Substitutions in a minibinder against a CBS domain-containing protein

The starting design is a 91-residue minibinder modelled against a CBS domain-containing protein.

Target: MDTRIATTADGIMSRPVVTVPPGLEVGAIAGLIRKHRISGIPVVDPEDHVLGLISEYDLLAKTGGTAAEIMTTAVISVSPDTAISDVRQLLVSQHIGRLPVLSGGRLAGIISRGDLVALLATEWVCGVCGEPARGESPPASCPKCGGDTAGFTLQEQPPGP

Starting design: MSKEEEIRYIRITGKDKKGKKSKKSKKGKLPIFIILNPKKKKLSKKFVKLIKKILKPYDGVIIEILDKKGNILETITKEEFEELLEKYKEQ

Co-folded model of the target and the binder:
């Protein structure tokens, strides 16, 4: 059994996570979002406990000078061992933009729909004929030669630019 | 520092419906954590609806209020949690 397939949040989450302290001014936060091209920034204390989350909506729609004043404080998050199927349900079916990953009450990572898309871009290669197949798991049989699923090997693509 | 400004972590775990765990197709007993700061902002109607929608497929739930180290401070009923949501919901 190939165990390189990510099955839990820990296996797909992004880290290190760009975060801000609660006192950081809104202008600086906007700069970080633009610089890193991210759609949500956790607000954390010095021990990495999550205090809230700032989206582009928060920046545009709320009045306030600091992260603490504009952040969304009602945040849904997951644990490192949360199954990817549950993560997908939250991000896709429930339309949640980002999921912080908490371990022991501290921020361990963050997951976006982009992380799920990257997982779908994973490539399996038939060991018999070399035919590529994409997905979270190897196909039941090779579409070209009929080779057994056990003959596929995972070929991770490098991260995009 | 006021104790009333302490952030609350609420862990919600779905309970298995029955003894049909052998199928395991619904092992999504996803622990979710809700981070609240009730002194700062009311909960939006949209957020309350989202929580209810997330919890709807589970037959029952276990709701635990945690400190920041993850220790269970209190376990509350679904009814008590619904009262908490309504207490802090925007009107």
């Amino acid at each position: 059994m190939d165990t390189r397939i990510a099955t839990t949040a820990d296996g797909i989450m992004s880290r290190p996570v760009v975060t801000v302290p609660p006192g950081l001014e809104v202008g600086a936060i906007a700069g970080l979002i633009r610089k890193h091209r991210i759609s949500g920034i956790p607000v954390v204390d010095p021990e990495d406990h999550v205090l809230g989350l700032i989206s582009e909506y928060d920046l545009l729609a709320k009045t306030g000078g600091t992260a603490a004043e504009i952040m969304t404080t009602a945040v849904i998050s997951v644990s490192p061992d949360t199954a990817i199927s549950d993560v997908r349900q939250l991000l896709v079916s429930q339309h949640i933009g980002r999921l912080p990953v908490l371990s022991g009450g501290r921020l361990a990572g963050i997951i976006s729909r982009g992380d799920l898309v990257a997982l779908l871009a994973t490539e399996w290669v038939c060991g018999v004929c070399g035919e590529p197949a994409r997905g979270e798991s190897p196909p039941a049989s090779c579409p070209k030669c009929g080779g057994d699923t056990a003959g596929f090997t995972l070929q991770e693509q490098p991260p995009g630019p | 520092m006021s104790k009333e400004e302490e952030i609350r972590y609420i862990r919600i775990t779905g309970k298995d419906k029955k003894g049909k765990k052998s199928k395991k197709s619904k092992k999504g007993k996803l622990p979710i954590f809700i981070i609240l700061n009730p002194k700062k902002k009311k909960l939006s109607k949209k957020f309350v609806k989202l929580i209810k929608k997330i919890l709807k497929p589970y037959d029952g739930v276990i709701i635990e209020i945690l400190d920041k180290k993850g220790n269970i401070l209190e376990t509350i009923t679904k009814e008590e949690f619904e009262e908490l949501l309504e207490k802090y919901k925007e009107q």

The binder's second strand pairs with a target strand, with F33 and I35 forming backbone hydrogen bonds to target S77 and V75. From the binder's first helix, F47, L50, I51 and I54 cover a patch formed by target A74, I76, L90, Q94 and I96. All structures and binding effects are computed rather than measured, and may be mistaken. Each mutant is built on and compared with the template, the best design up to that point.

Mutant 1. The substitutions are F to Y at position 47 and K to G at position 68. Binder F47 rests on target A74 and I76, and K68 on target H49. Together, the changes decrease predicted affinity. Y47 keeps only A74, binder I51 also loses target I76, and G68 hardly reaches H49. The added hydroxyl may suit this nonpolar patch poorly, though removing the lysine could contribute.

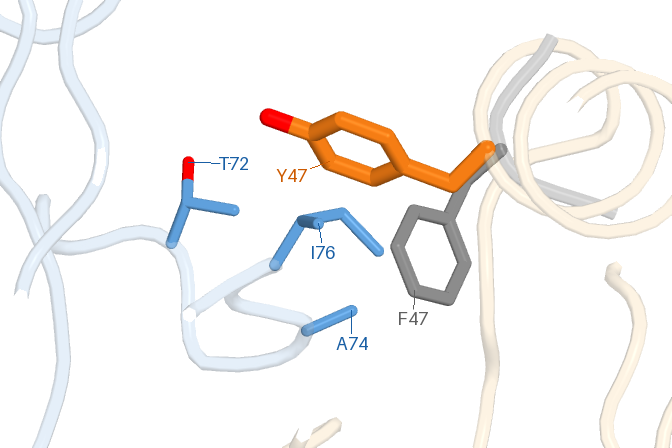
F to Y at position 47 near target T72, A74 and I76, with the old side chain gray, the new one orange and target residues blue. Each close-up shows one of several predicted models, with close polar atoms joined by dashes; only those that persist from model to model count as bonds in the text.

Mutant 2. This mutant has Y to K at position 9 and K to M at position 53. Y9 hydrogen-bonds to the backbone of target V50, and K53 lies against target Q94. Carrying both, the binder is predicted to bind about as well as the template, which is retained. K9 bonds to the backbone of target G105 instead, perhaps compensating, while M53 only grazes Q94.

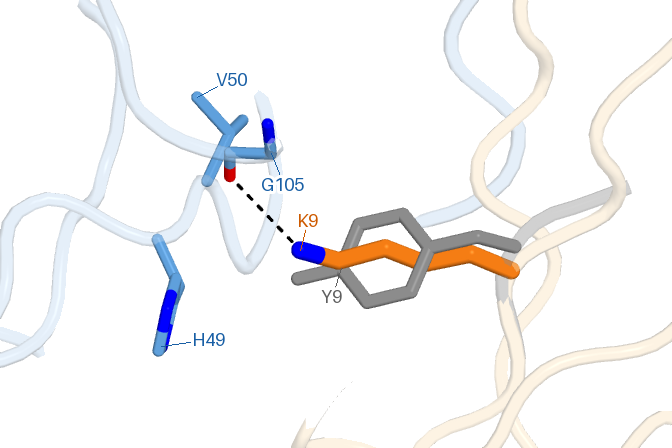
Y to K at position 9, with target H49, V50 and G105.

Mutant 3. The substitutions are I to Q at position 35, K to M at position 40 and I to M at position 54. I35 packs against target V50 and V75, K40 brushes target A68, and I54 meets target L90 and Q94. In modelled binding, the mutant is inferior to the template. Q35 keeps the strand pairing and bonds to the V50 backbone, but loses its V75 packing, and binder Y9 loses its bond to V50. M54 trades Q94 for target I76, and M40 remains peripheral. A polar amide is probably a poor replacement between two valines.

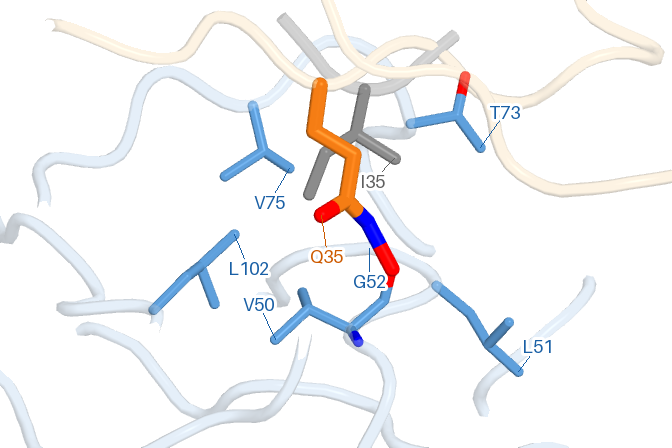
I to Q at position 35, with target V50, L51 and V75.

Mutant 4. Two loop residues change, G to Y at position 28 and L to M at position 30. G28 skims target D86, and L30 packs against it. With these in place, the target is predicted to be engaged as well as before, and the template stays. M30 preserves the contact and Y28 finds no lasting partner, so the added bulk appears to go unused.

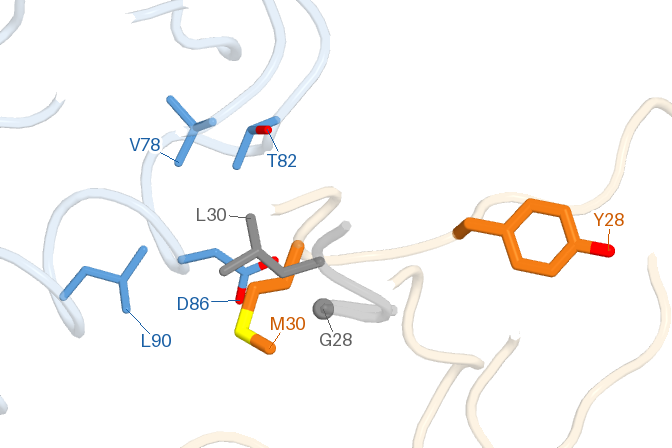
L to M at position 30 and G to Y at position 28, with target T82, D86 and L90.

Mutant 5. This mutant combines P to E at position 31, F to W at position 33 and L to I at position 50. P31 lies loosely along target S77 to S79 and T82, the F33 ring meets target V78 and S79, and L50 meets target I76, Q94 and I96. With the template as baseline, the set raises predicted affinity and is carried forward. E31 forms backbone hydrogen bonds with S79 and T82. W33 keeps the pairing with S77 while its larger ring packs on target L102 and G105, and I50 gives up I76. Replacing proline frees a backbone NH, which plausibly extends the strand pairing, but no single substitution can be credited.

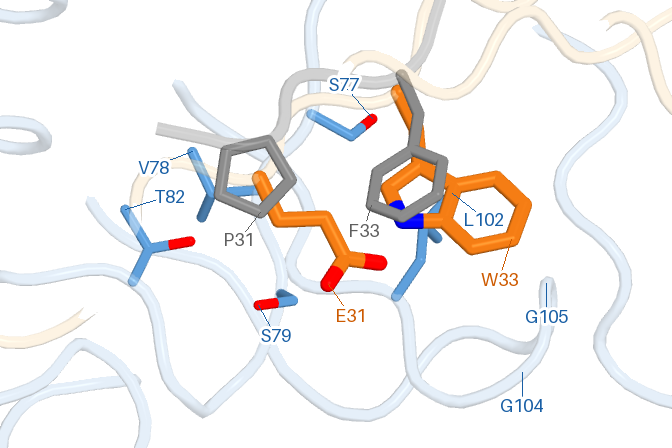
F to W at position 33 and P to E at position 31, with target S77, S79, T82, L102 and G105.

Mutant 6. The substitutions are K to R at position 40 and F to Y at position 47. K40 lightly touches target A68, E69, M71 and T73, while F47 covers target A74 and I76. The predicted effect on binding is unfavorable. R40 gains a hydrogen bond to the E69 backbone, but Y47 again loses I76, and binder L36 loses A74. The repeat with a different companion strengthens the suspicion against the hydroxyl.

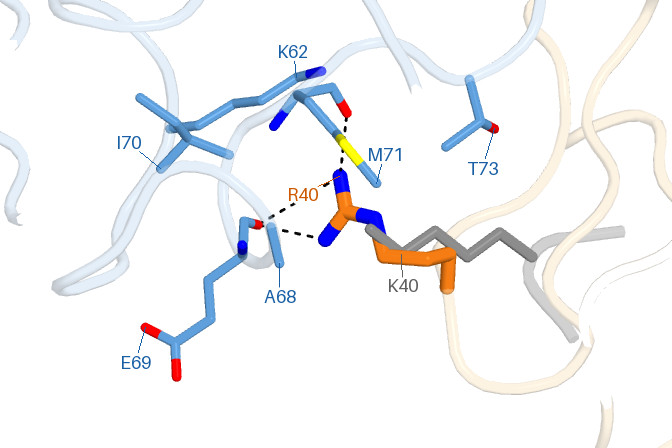
K to R at position 40, with target A68, E69, M71 and T73.

Mutant 7. The substitutions are I to E at position 35, L to F at position 36 and L to F at position 43. I35 and L36 pair with the backbone of target T73 to V75 and pack on target V50, V75 and A74, the last of which L43 brushes. The changes sharply decrease predicted affinity. E35 retains no backbone bonds and packs only on target L51, F36 has no lasting contact, and F43 takes over A74. A charge at a nonpolar site, perhaps with the bulkier neighbor, probably disrupts this end of the strand.

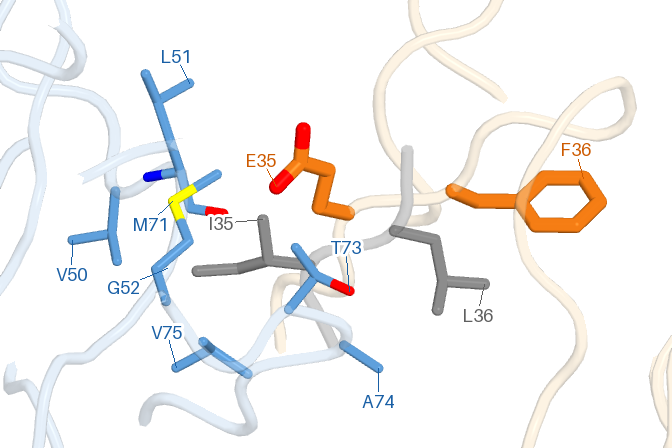
I to E at position 35 and L to F at position 36, with target V50, L51, A74 and V75.

Mutant 8. This mutant has L to F at position 30 and I to Y at position 50. L30 contacts target D86, and I50 contacts target Q94 and I96. Carrying both, the binder is expected to be no stronger or weaker than the template, which stays. F30 keeps D86, while Y50 shifts to target I76 and S93 and bonds to the backbone of target L90. Both sites seem to have room for a ring, with gained and lost contacts roughly cancelling.

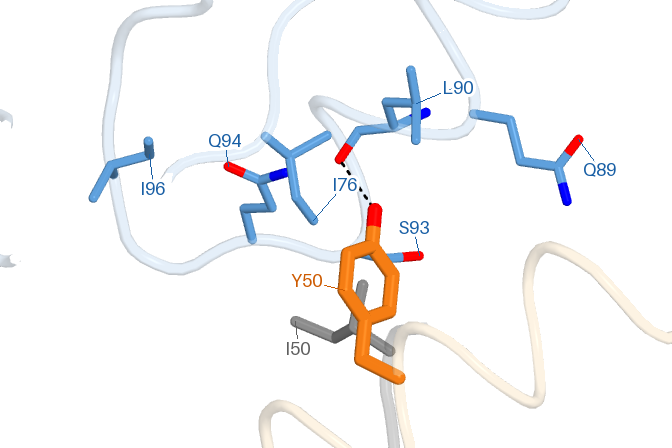
I to Y at position 50, with target I76, L90, S93, Q94 and I96.

Mutant 9. The substitutions are E to D at position 31 and I to L at position 32. E31 bonds to target S79 and T82 and packs on S79, while I32 skirts target S77. The pair makes the binder inferior to the template in predicted binding. D31 still hydrogen-bonds to both partners but loses the packing and backbone pairing with S79, and L32 makes only glancing contacts. Aspartate and leucine are generally less suited to strands than the residues they replace, which may explain the decline.

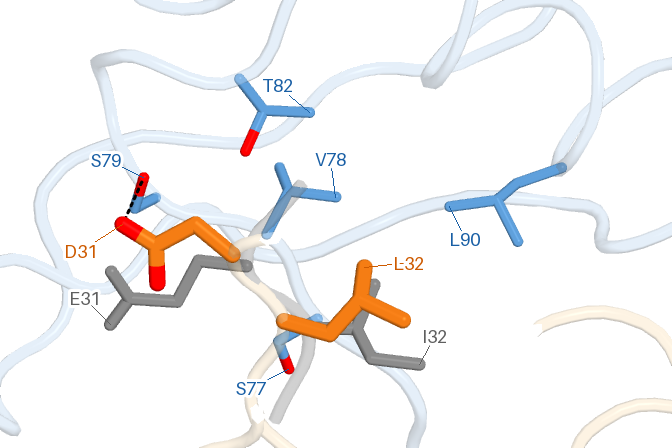
E to D at position 31 and I to L at position 32, with target S77, S79 and T82.

Mutant 10. Two aromatic residues change, W to Q at position 33 and F to L at position 47. W33 packs on target L102 and G105, and F47 on target A74 and I76. With these in place, modelled engagement of the target is worse. Q33 keeps the strand pairing and L102, but both it and binder Y9 lose their packing on G105. L47 keeps both partners. The smaller side chains likely bury less surface.

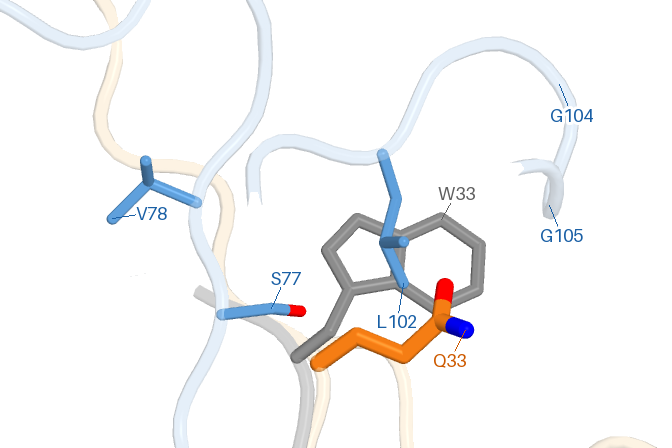
W to Q at position 33, with target S77, L102 and G105.

Mutant 11. The substitutions are I to F at position 51 and K to L at position 53. I51 sits against target I76, and K53 now only brushes target Q94. Relative to the template, the pair lowers predicted affinity. Both local contacts persist, so they do not explain the result. Farther away, binder Y9 and K68 lose target G105 and D45, and binder E31 approaches the like-charged target D81.

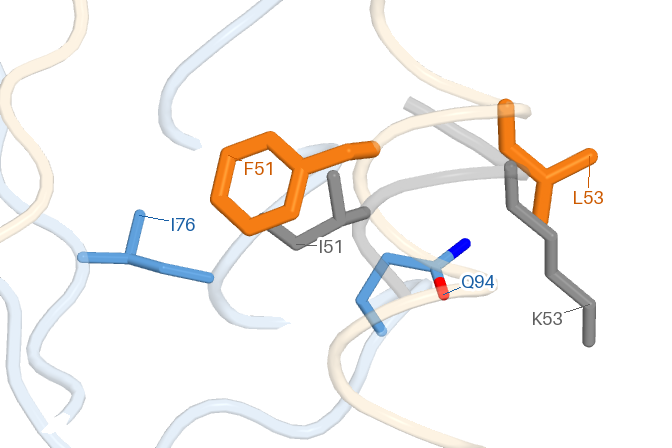
I to F at position 51 and K to L at position 53, with target I76 and Q94.

Mutant 12. This mutant has I to P at position 35 and I to L at position 54. I35 packs on target V50 and V75 and pairs with the backbone of target A74 and V75, while I54 contacts target L90. The computed verdict on binding is strongly unfavorable. L54 keeps L90, but P35 loses V50 and the backbone bonds. Proline has no NH to donate and distorts strands, making it the likelier cause.

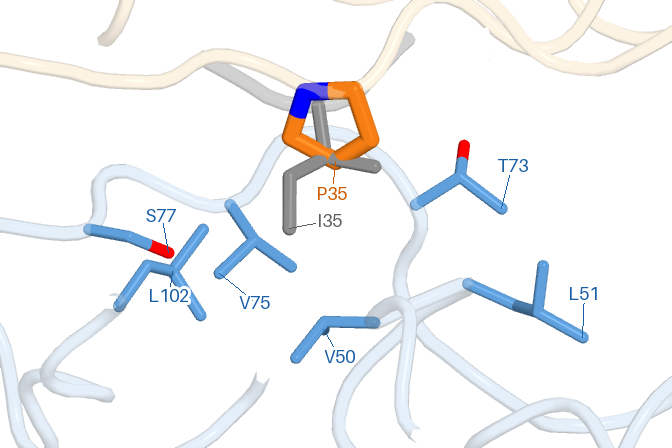
I to P at position 35, with target V50, T73 and V75.

Mutant 13. The substitutions are Y to S at position 9 and I to F at position 51. Y9 bonds to the backbone of target V50 and packs on target G105, and I51 meets target I76. The changes greatly decrease predicted affinity. No reliable binding arrangement emerges, so new contacts cannot be described. F51 accompanied a smaller decline in mutant 11, hinting that the short serine adds to the loss.

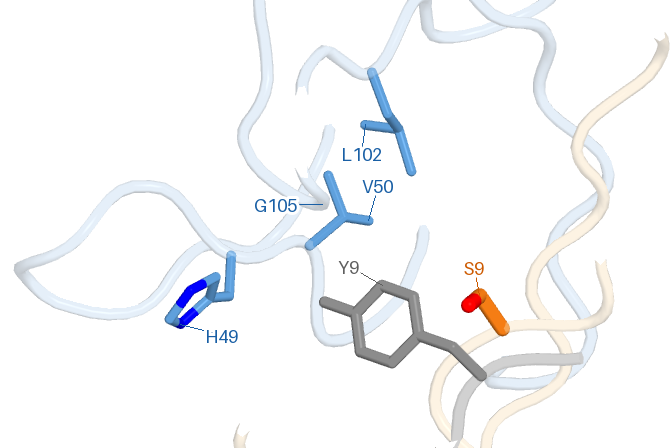
Y to S at position 9, with target V50, L102 and G105.

Mutant 14. The substitutions are I to V at position 7, E to Q at position 31 and I to V at position 32. I7 and I32 graze target L51 and S77, respectively, and E31 bonds to target S79 and T82. Carrying these, the binder is predicted to be weaker than the template. V7 loses contact, V32 remains marginal, and Q31 loses the hydrogen bonds. Glutamine has the same backbone as glutamate, so the loss may reflect a shifted strand.

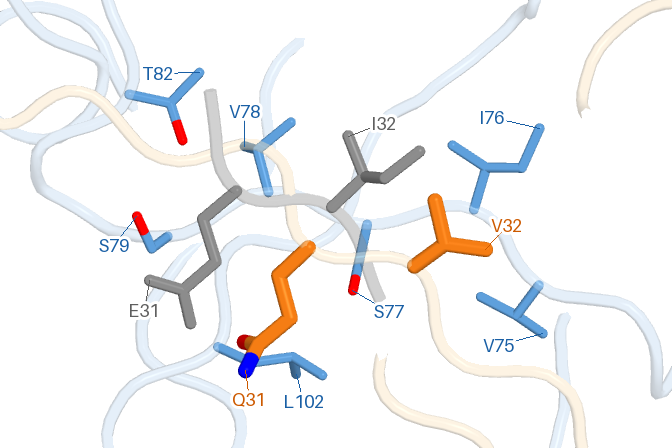
E to Q at position 31 and I to V at position 32, with target S77, V78, S79 and T82.

Mutant 15. This mutant has I to F at position 34 and I to L at position 35. I34 hardly touches target V75, whereas I35 packs on target V50 and V75 and pairs with the target strand. In computed binding, the mutant ranks below the template. F34 stays marginal, while L35 moves to target L51 and T73 and loses the pairing. Hydrophobicity alone seems insufficient at position 35, and isoleucine's branching near the backbone may matter.

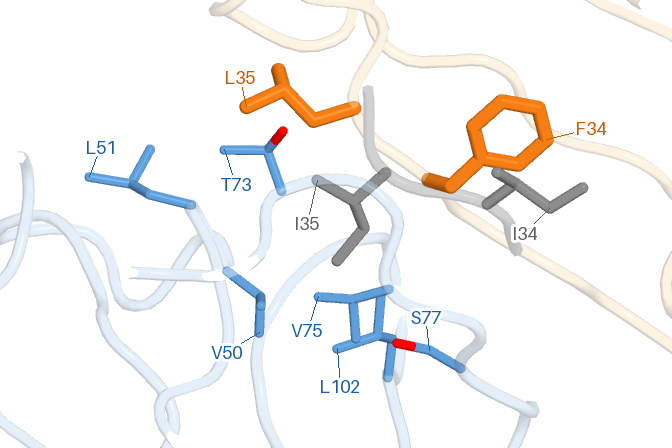
I to L at position 35 and I to F at position 34, with target V50, L51, T73 and V75.

Mutant 16. The substitutions are E to Y at position 4 and S to L at position 22. Neither original loop residue has a lasting target contact. With these in place, the target is predicted to be engaged better, and the mutant becomes the template. Y4 packs on target P22, L51 and A68, while L22 makes no steady contact. Binder K24 gains a salt bridge with target D81 and binder K26 a backbone bond to target T7, although Y9 loses its bond to target V50. The ring's new nonpolar patch is a plausible cause, but an indirect effect of L22 remains possible.

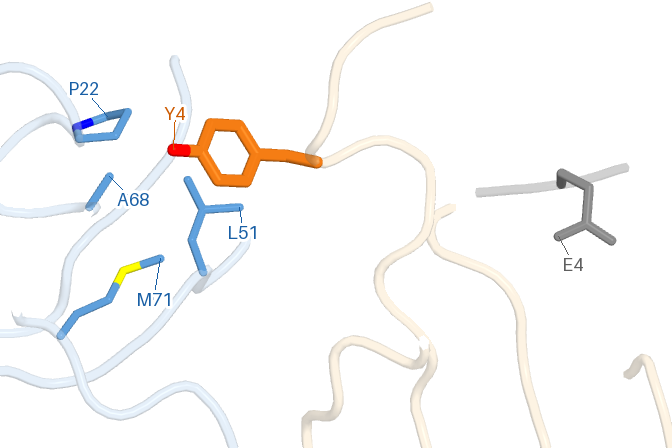
E to Y at position 4, with the old binder laid onto the new pose, beside target P22, L51 and A68.

Mutant 17. The substitutions are E to D at position 31, W to Y at position 33 and I to V at position 51. E31 contacts target S79 and T82, W33 packs on target S77, L102 and G105, and I51 on target I76. Against the template, the set markedly lowers predicted affinity, and it is not kept. D31 adds bonds to S79 but lies near the like-charged target D81, whose salt bridge with binder K24 disappears. Y33 packs only on L102, V51 scarcely reaches I76, and binder Y4 loses target P22 and L51. Reduced packing and charge repulsion probably outweigh the added hydrogen bonds.

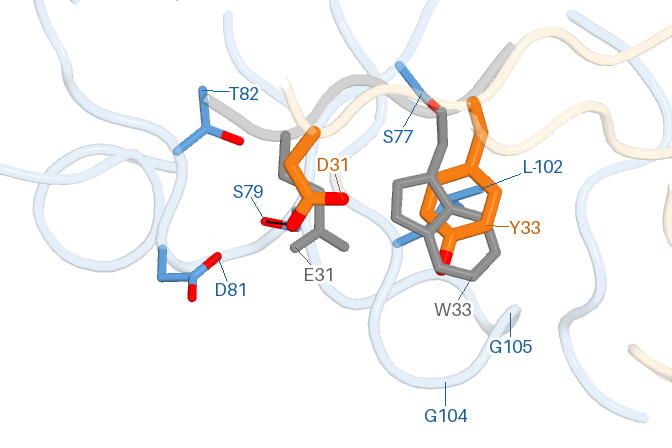
W to Y at position 33 and E to D at position 31, with target S77, S79, D81, L102 and G105.

The best design overall is mutant 16, which combines E to Y at position 4, S to L at position 22, P to E at position 31, F to W at position 33 and L to I at position 50. It is predicted to bind far better than the starting design, with a confidently modelled interface.

Final design: MSKYEEIRYIRITGKDKKGKKLKKSKKGKLEIWIILNPKKKKLSKKFVKIIKKILKPYDGVIIEILDKKGNILETITKEEFEELLEKYKEQ

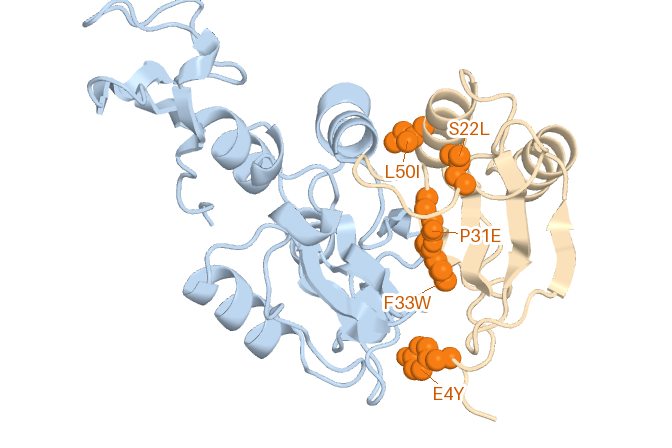
The whole final complex, with the target pale blue, the binder pale orange and side chains that differ from the start as orange spheres.

The predictions favor a binder strand that pairs with target V75 and S77 and continues toward S79 and T82. Along it, they favor glutamate at position 31, the large tryptophan ring at 33 over target L102 and G105, and isoleucine at 35 against target V50 and V75, with leucine at 36 on target A74. On the helix, they favor nonpolar F47 and I51 over target I76, and an aliphatic side chain at 54 on target L90. At the edges, they favor tyrosine at 4 on target P22, L51 and A68, a long side chain at 9, and lysines near target D81 and D45. Positions 30 and 50 appear tolerant.

Since substitutions were always made in combination, individual preferences remain inferences. The predictions argue against polar, charged, proline or leucine replacements at binder position 35, aspartate or glutamine at 31, smaller side chains at 33, tyrosine at 47, resizing I51, and serine at 9. In these models, an added hydrogen bond does not make up for lost nonpolar packing along the paired strand.